Q: What is the target, and where does the binder sit?

A: It is a bacterial type-4 uracil-DNA glycosylase, a repair enzyme that removes uracil from DNA. The starting design, a 90-residue helical minibinder, lies against an aromatic-rich helical stretch near its N-terminus. All structures and binding outcomes here are computed predictions, unsupported by experiment.

Q: The target sequence is: MTERPEQPDWLKEIEAFFEWYTDLFGNQFYLQEEVEEPAVPSATHAAPTPAKPKTPRVRKEHPLTPLQKFFQEIKDCQKCALGKTRTKFVFGVGNEHADIMFVGEAPGRDEDLQGEPFVGRAGQLLTRMLEHIHLKREDVYIANILKCRPPNNRDPLPEEVRECIPYLHRQIEMIQPKVLVALGRVAAQNLLNTKQSLSQLRGKVMEYRGIPMIITYHPAAVLRNMNLLDVALEDFRFIARFVKEVVDKPKNS

The starting binder is: SRILREMRKALRSLRKLGKKVDASNAIRGMERVIENYDELSIKDMLMELYAIFMTVKKIYKLSDDPEVEAMSESTMFKITRAMYMLYKLL

The two are predicted to dock like this:
Amino acid sequence: MTERPEQPDWLKEIEAFFEWYTDLFGNQFYLQEEVEEPAVPSATHAAPTPAKPKTPRVRKEHPLTPLQKFFQEIKDCQKCALGKTRTKFVFGVGNEHADIMFVGEAPGRDEDLQGEPFVGRAGQLLTRMLEHIHLKREDVYIANILKCRPPNNRDPLPEEVRECIPYLHRQIEMIQPKVLVALGRVAAQNLLNTKQSLSQLRGKVMEYRGIPMIITYHPAAVLRNMNLLDVALEDFRFIARFVKEVVDKPKNS
Amino acid sequence: SRILREMRKALRSLRKLGKKVDASNAIRGMERVIENYDELSIKDMLMELYAIFMTVKKIYKLSDDPEVEAMSESTMFKITRAMYMLYKLL
Repeated sequence: MTERPEQPDWLKEIEAFFEWYTDLFGNQFYLQEEVEEPAVPSATHAAPTPAKPKTPRVRKEHPLTPLQKFFQEIKDCQKCALGKTRTKFVFGVGNEHADIMFVGEAPGRDEDLQGEPFVGRAGQLLTRMLEHIHLKREDVYIANILKCRPPNNRDPLPEEVRECIPYLHRQIEMIQPKVLVALGRVAAQNLLNTKQSLSQLRGKVMEYRGIPMIITYHPAAVLRNMNLLDVALEDFRFIARFVKEVVDKPKNS
Repeated sequence: SRILREMRKALRSLRKLGKKVDASNAIRGMERVIENYDELSIKDMLMELYAIFMTVKKIYKLSDDPEVEAMSESTMFKITRAMYMLYKLL
């Protein structure tokens, strides 16, 4: 009597994968000796223009918005040394008319590779925190002080901030959010031109050029110390209540 | 080891593909598996390689560039060989 245990679901999936692969590509991977891999077209002097890609291009029938024009103007920026080391320029993402604009520090590895802010682990936490207050990424605007990744994710240098932050100031002017949210110390200190600590700035409504500004933890800091999660979520609930008050009852001040 | 050598072949193929298209998630995934080879279980390595394969398969499926298609297919083959070598250790 053979009592064969049920295979776990992950192993069934792997075995089904090998069947699927064999059906489409053959079974040469099965051979244990040094089997020559399928030929790869030469990478040497292979310059040919293949047949036109079928990837849809952005339609040109709609005029660019002012923010889109600004992106086109600066996307190739080389004003500081980071322009030479970045993979992609990380301009910002979201609703160009957002009531809430979030500002972080700088692109990390995942952001640099994808060209969008807050798409790595910290960005995924930011997305979940937005969902906690019933917002999606597309409901807000998300940007950083720097548009280019510092090598090894080091802190921004003062000269890098000085060269790059004018782009952020222009974005804020074009978007005109009702509320700014600074994510972490670096964003807060550079937007407010202050040396105050995050603990001194959190829990207050500050002001950036006439726009209310709320400061909270950077999601990366929450990931390193999950004891901060409840406090950060309270800050997000406060942001949501504040925005509702400002948007629903515009002030004369 | 032979398995690690096959993984390094796959990583070189991924980096070559990454010069033509965005393969960064697959490259990082393969780097993690190689760096942690001695610490990961066979199951964890298989599931990571499977996820990497699916990323390359998406590139293969969506590409209209014959060079990208060929690079993607070659990369998928190398990943599958490494997976099969790991599978045989079960």

Each step mutates the parent, meaning the best binder so far. Step 1 makes K43N and Y60L in helix 3, where K43 rests on target W10 and Y60 on target F25. Is that favourable or unfavourable for binding?

A: Unfavourable, by prediction. No reliable pose emerges. Both shorter side chains may lose aromatic contact, but their effects cannot be separated.

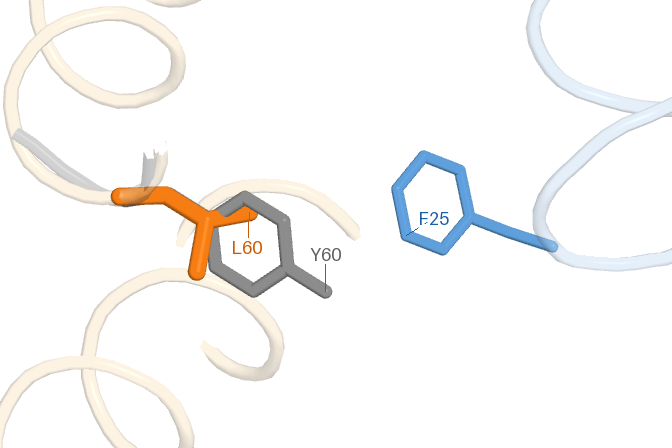
Y60L overlaid on the parent's pose near target F25, with the old side chain gray, the new one orange and target residues blue. These views use one predicted model apiece and draw its polar contacts as dashes; some don't hold up in repeat predictions, and the text doesn't count them.

Q: Step 2 is Y84V in helix 4, where the tyrosine lies against target F18, F29 and Y30. What is the consequence for target engagement?

A: Probably weaker engagement, with no dependable pose predicted. Valine is hydrophobic but presumably too short to fill this aromatic cluster.

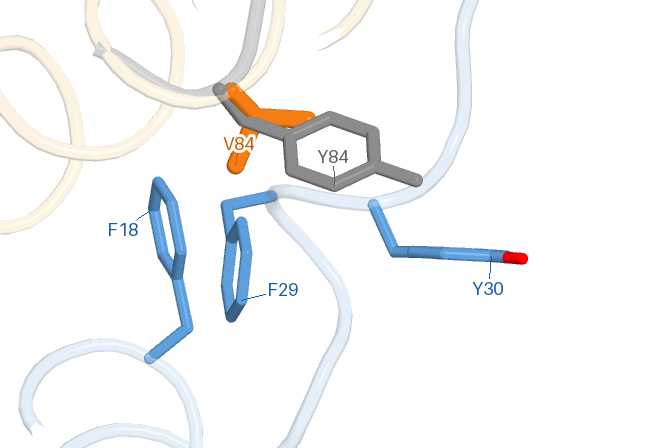
Y84V overlaid on the parent's pose beside target F18, F29 and Y30.

Q: Step 3 combines R5N in helix 1 with K78H and M83W in helix 4. Only M83 has steady partners, target F17 and F18. Is the variant expected to bind less well than the parent?

A: Yes, weaker binding is predicted. The variant cannot be placed with confidence. A rigid indole may crowd a space that suits flexible methionine, though the other mutations could contribute.

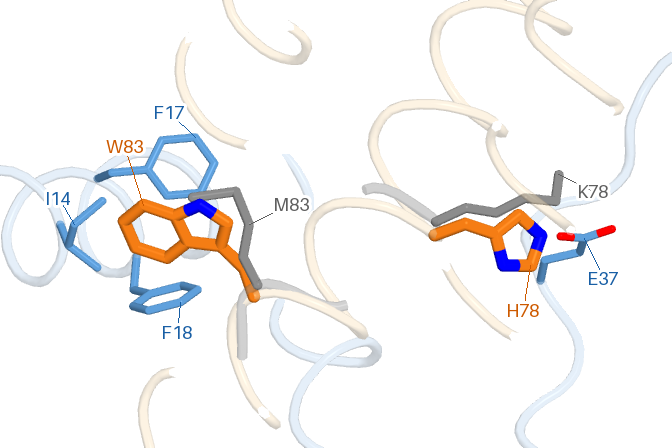
M83W and K78H overlaid on the parent's pose, with target I14, F17, F18 and E37.

Q: Step 4 makes K57Y in helix 3 and F77N in helix 4. K57 touches target W20, and F77 meets target Q28 and F29. Favourable or unfavourable?

A: Favourable in the prediction, so this becomes the parent. The pose shifts, with Y57 against target W20 and F25, and N77 hydrogen-bonded to target Y21. Added ring packing, a polar partner for the target's hydroxyl, or both could explain the gain.

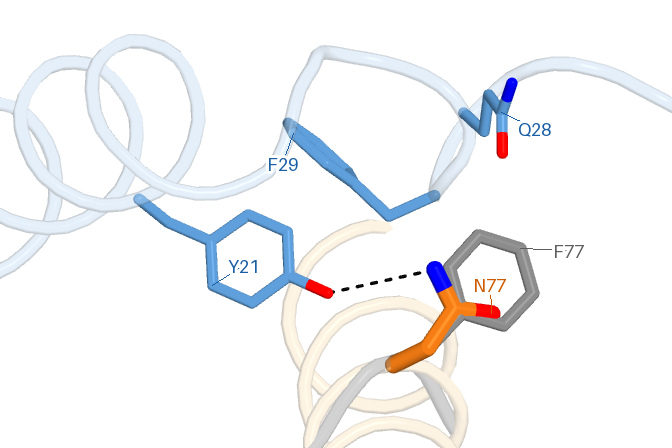
F77N with target Y21, Q28 and F29, the old binder overlaid on the new pose.

Q: Step 5 pairs R2W in helix 1, which has no lasting target contact, with M83F, against target F17 and F18. What happens to engagement?

A: Much weaker engagement is predicted, without a credible pose. Both aromatic replacements at binder position 83 have now accompanied losses, hinting that rings fit poorly there, although neither comes alone.

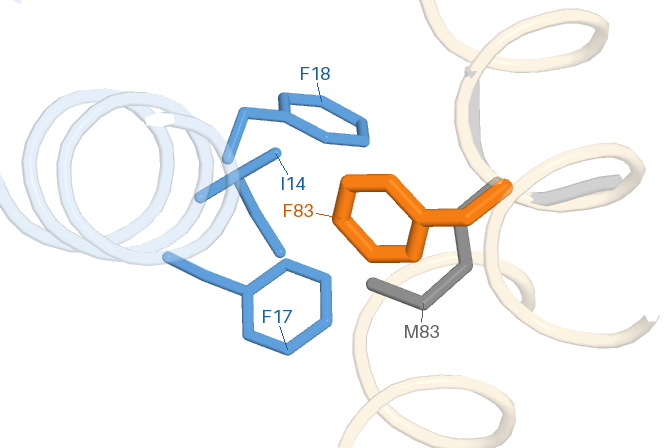
M83F overlaid on the parent's pose beside target I14, F17 and F18.

Q: Step 6 is Y60W, changing the tyrosine that rests on target F25. Would it be expected to bind less well?

A: No, better binding is expected, and it is carried forward. In a shifted pose, W60 keeps F25, reaches target R121 and L223, and makes a backbone hydrogen bond to R121. Binder Y57 also bonds to L223's backbone, and binder S63 to R121. The larger ring seems to bridge the N-terminal stretch and a second target surface.

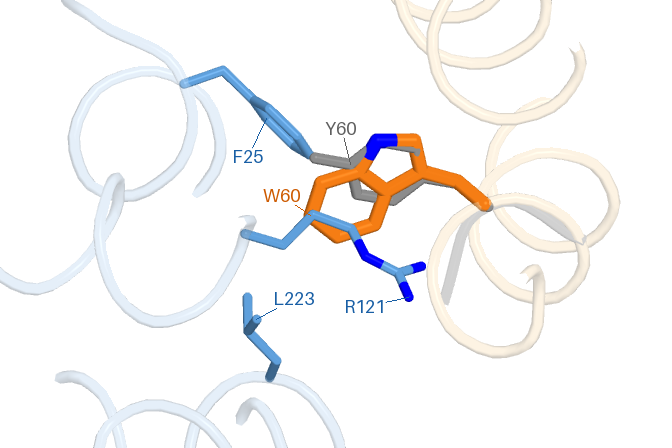
Y60W with target F25, R121 and L223, the old binder overlaid on the new pose.

Q: Step 7 makes K43Q and E69R. K43 touches target W10, while E69 in helix 4 forms salt bridges with target R109 and R121, close to D110. Is this favourable for binding?

A: It is predicted to be unfavourable. Q43 keeps W10 and adds a hydrogen bond, but R69 has no steady partner, and the shifted pose separates binder W60 from R121. Reversing a charge beside target arginines is the likelier cause.

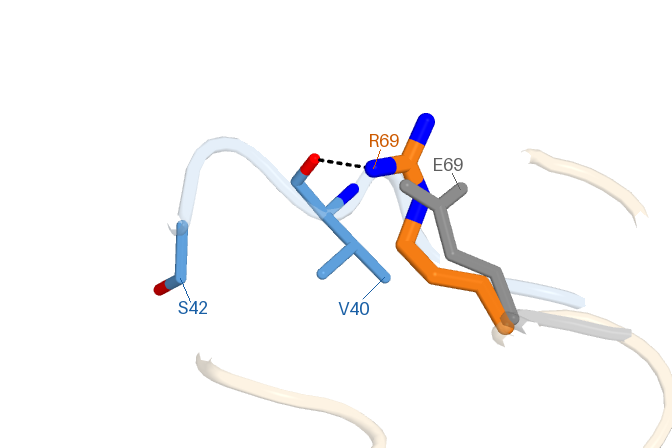
E69R with target V40 and S42, the old binder overlaid on the new pose.

Q: Step 8 repeats K43Q, now with Y57V. Y57 lies against target W20, L24 and F25 and bonds to L223's backbone. How does engagement respond?

A: It is predicted to weaken. Q43 still meets target W10, but V57 only grazes W20, and binder W60 loses target R121 and L223 as the pose moves. Valine probably lacks the reach to link both surfaces, and it has no hydroxyl.

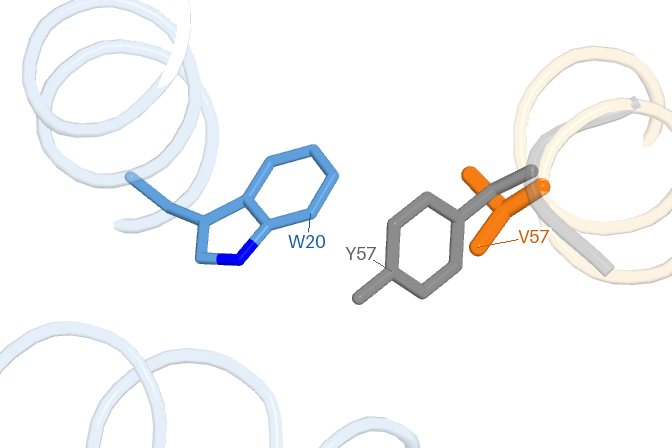
Y57V beside target W20, the old binder overlaid on the new pose.

Q: Step 9 combines L46R, E69R and Y87F. L46 in helix 3 touches target I14, and E69 pairs with the target arginines. Y87 in helix 4 contacts target L11, E15 and F18, hydrogen-bonding to E15. Is poorer binding expected?

A: Yes, far poorer binding is predicted, and no trustworthy pose is found. Placing a charge on a hydrophobic spot, breaking salt bridges and removing a bonding hydroxyl could each hurt.

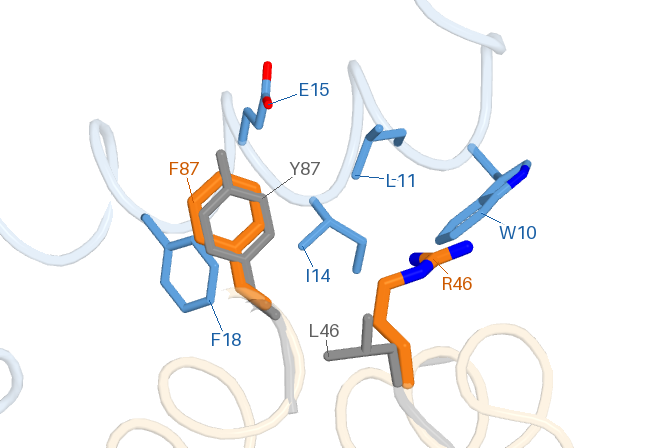
Y87F and L46R overlaid on the parent's pose, with target W10, L11, I14, E15 and F18.

Q: Step 10 makes Y50K and K61M in helix 3. Y50 covers target E13 and F17, and K61 has backbone-mediated hydrogen bonds with target R121 and R224. Favourable or unfavourable?

A: Favourable, as modelled, giving a new parent. K50 keeps both partners and forms a salt bridge with E13. M61 retains the R121 bond and nestles against target L223 and R224, while binder S74 and K78 pick up target E37. Methionine may suit those arginine-rich surroundings better than lysine, but the salt bridge could also help.

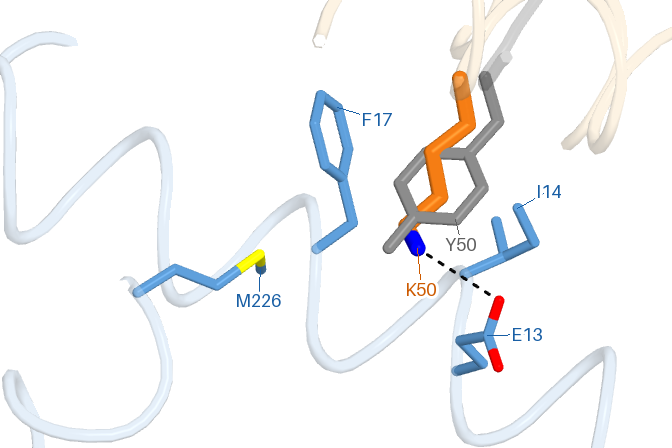
Y50K with target E13, I14, F17 and M226.

Q: Step 11 pairs K43L, at target W10, with P66L in helix 4, where proline just brushes target R109. What follows for engagement?

A: The prediction is weaker engagement. L66 settles against R109, but binder L43 and L90 are both out of touch with W10, and the links to target E37 disappear. Lysine's long chain may reach that tryptophan better than branched leucine.

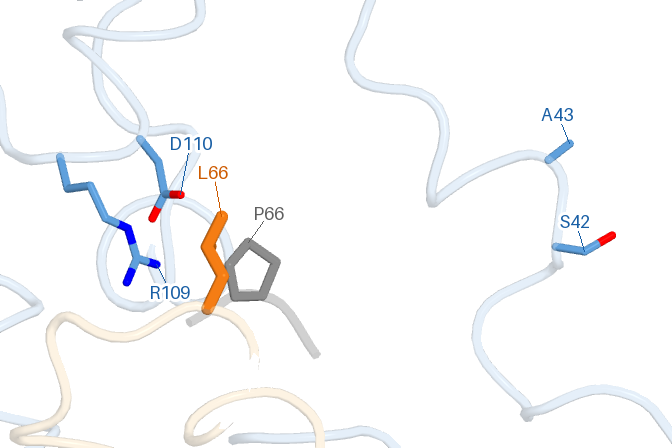
P66L with target S42, A43, R109 and D110.

Q: Step 12 makes S63R and R81N. Loop residue S63 has a backbone bond to target R121, while R81 in helix 4 bonds to target Q32's backbone and touches E33. Is this variant expected to bind less well?

A: No, comparable binding is predicted, and the parent stays. R63 makes a backbone bond to target R128 despite their like charges, and N81 skims target F29. The pose shifts, moving binder Y57 from target L223 to H132, so gains and losses may cancel.

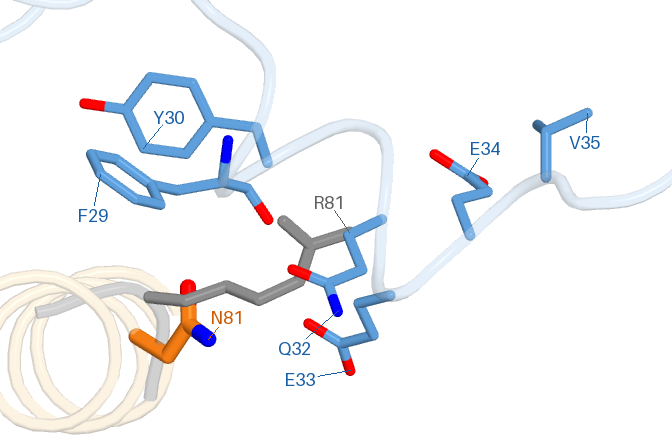
R81N with target F29, Q32 and E33.

Q: Step 13 combines K50Y, D64W and R81K. K50 pairs with target E13 and touches F17, loop residue D64 has a backbone bond to target R109, and R81 meets target Q32 and E33. Favourable or unfavourable?

A: The prediction is favourable, and all three are kept. Restored Y50 rests on target F17, W64 on target G120, R121 and Q124, and K81 on target F29. The pose shifts, bringing binder Y57 to target H132 and binder K58 to target L229. Step 12 gains those same contacts without benefit, so W64's broad ring is a plausible, unproven contributor.

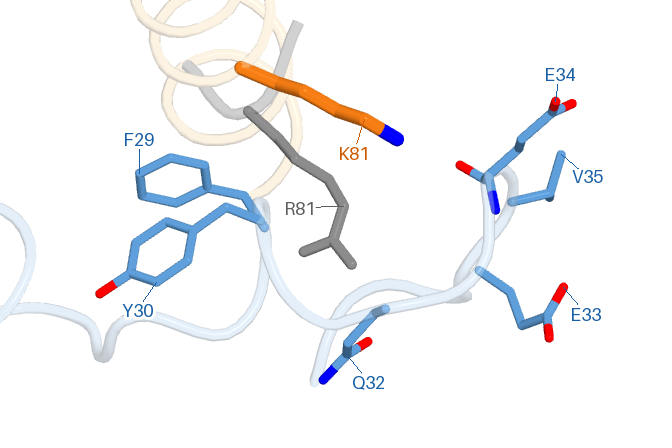
R81K with target F29, Q32 and E33.

Q: Step 14 makes L62F and Y84R. L62 in helix 3 sits among target L125, M226 and L229, and Y84 against target F18 and Y30. What is the consequence for engagement?

A: Weaker engagement is expected. F62 adds target V222 and L223, while R84 keeps F18 and trades Y30 for a hydrogen bond to target T22. Losing the tyrosine ring would fit step 2, though phenylalanine might also crowd its pocket.

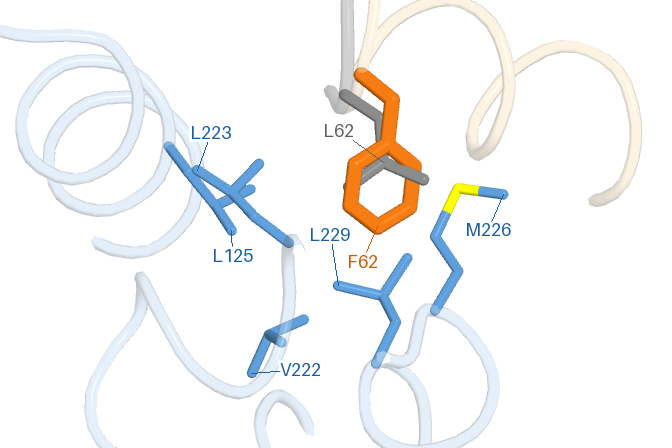
L62F among target L125, V222, L223, M226 and L229.

Q: Step 15 makes F53W and W60D in helix 3. F53 contacts target F17, W20 and Y21, and W60 contacts target F25 and R128. Would this be expected to bind less well?

A: Yes, much weaker binding is predicted. W53 adds F25 and D60 forms a salt bridge with R128, yet binder positions 57 and 60 both lose F25. Given step 6, the salt bridge probably cannot replace the large ring, although F53W may share the blame.

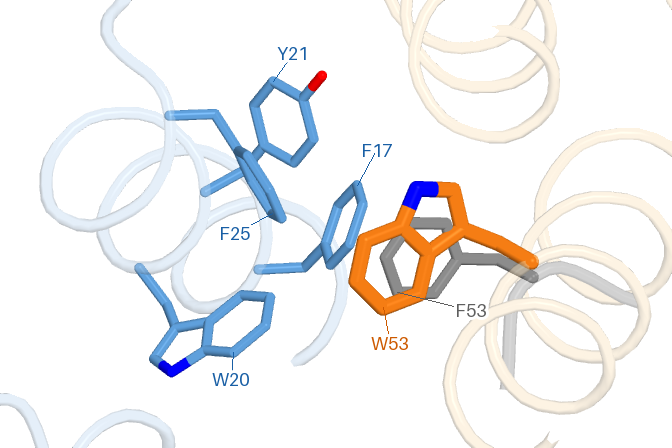
F53W with target F17, W20, Y21 and F25.

Q: Step 16 combines R2E with E73V and M76Y, the latter two in helix 4. Only M76 has a steady partner, target F25. Favourable or unfavourable?

A: Favourable, as computed, and it becomes the parent. Y76 lies against F25, which binder W60 releases, and binder M61 gains target L229 while losing M129. E2 and V73 make no lasting contact. Ring-to-ring packing may help, but the contacts do not clearly explain the gain.

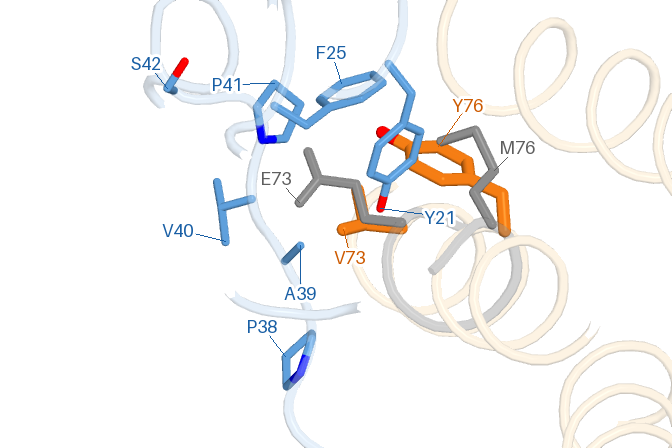
M76Y and E73V with target Y21, F25 and P38 through S42.

Q: Step 17 makes K58R and M61Q in helix 3. K58 touches target L229 and forms a salt bridge with D230, and M61 sits among target L125, R128, L229 and L233. How does engagement change?

A: It is predicted to fall sharply, leaving no reliable pose. Since arginine preserves the charge, a polar amide among leucines is the stronger suspect, though neither mutation is isolated.

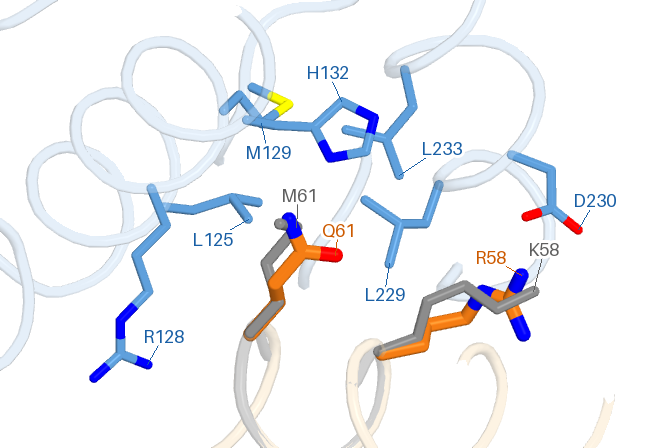
M61Q and K58R overlaid on the parent's pose, with target L125, R128, L229, D230 and L233.

Q: Which design comes out best?

A: The one from step 16, whose interface is confidently modelled and predicted to be far better than the starting one. It carries R2E, K57Y, Y60W, K61M, D64W, E73V, M76Y, F77N and R81K.

Its sequence is: SEILREMRKALRSLRKLGKKVDASNAIRGMERVIENYDELSIKDMLMELYAIFMTVYKIWMLSWDPEVEAMSVSTYNKITKAMYMLYKLL

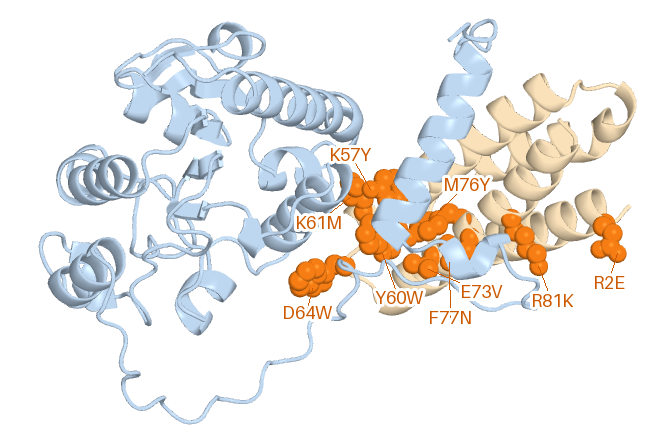
The final complex, with the target pale blue, the binder pale orange and side chains that differ from the start as orange spheres.

Q: What does this target want from a binder?

A: The predictions favour spanning two surfaces. Along the target's N-terminal stretch, they favour aromatic rings at binder positions 50, 53, 57, 76, 84 and 87, supported by aliphatic L46 and M83, a long K43 at target W10, and polar N77 at target Y21.

On the second surface, they favour tryptophans at binder positions 60 and 64, and hydrophobic M61 and L62 against target L125 and L229. Complementary charges complete the fit, with binder K58 at target D230 and binder E69 at target R128.

The evidence is cleanest for large rings at binder positions 60 and 84, each mutated alone. More tentatively, the predictions favour avoiding rings at 83, a small residue at 57, a polar one at 61, arginine at 69, and replacement of K43.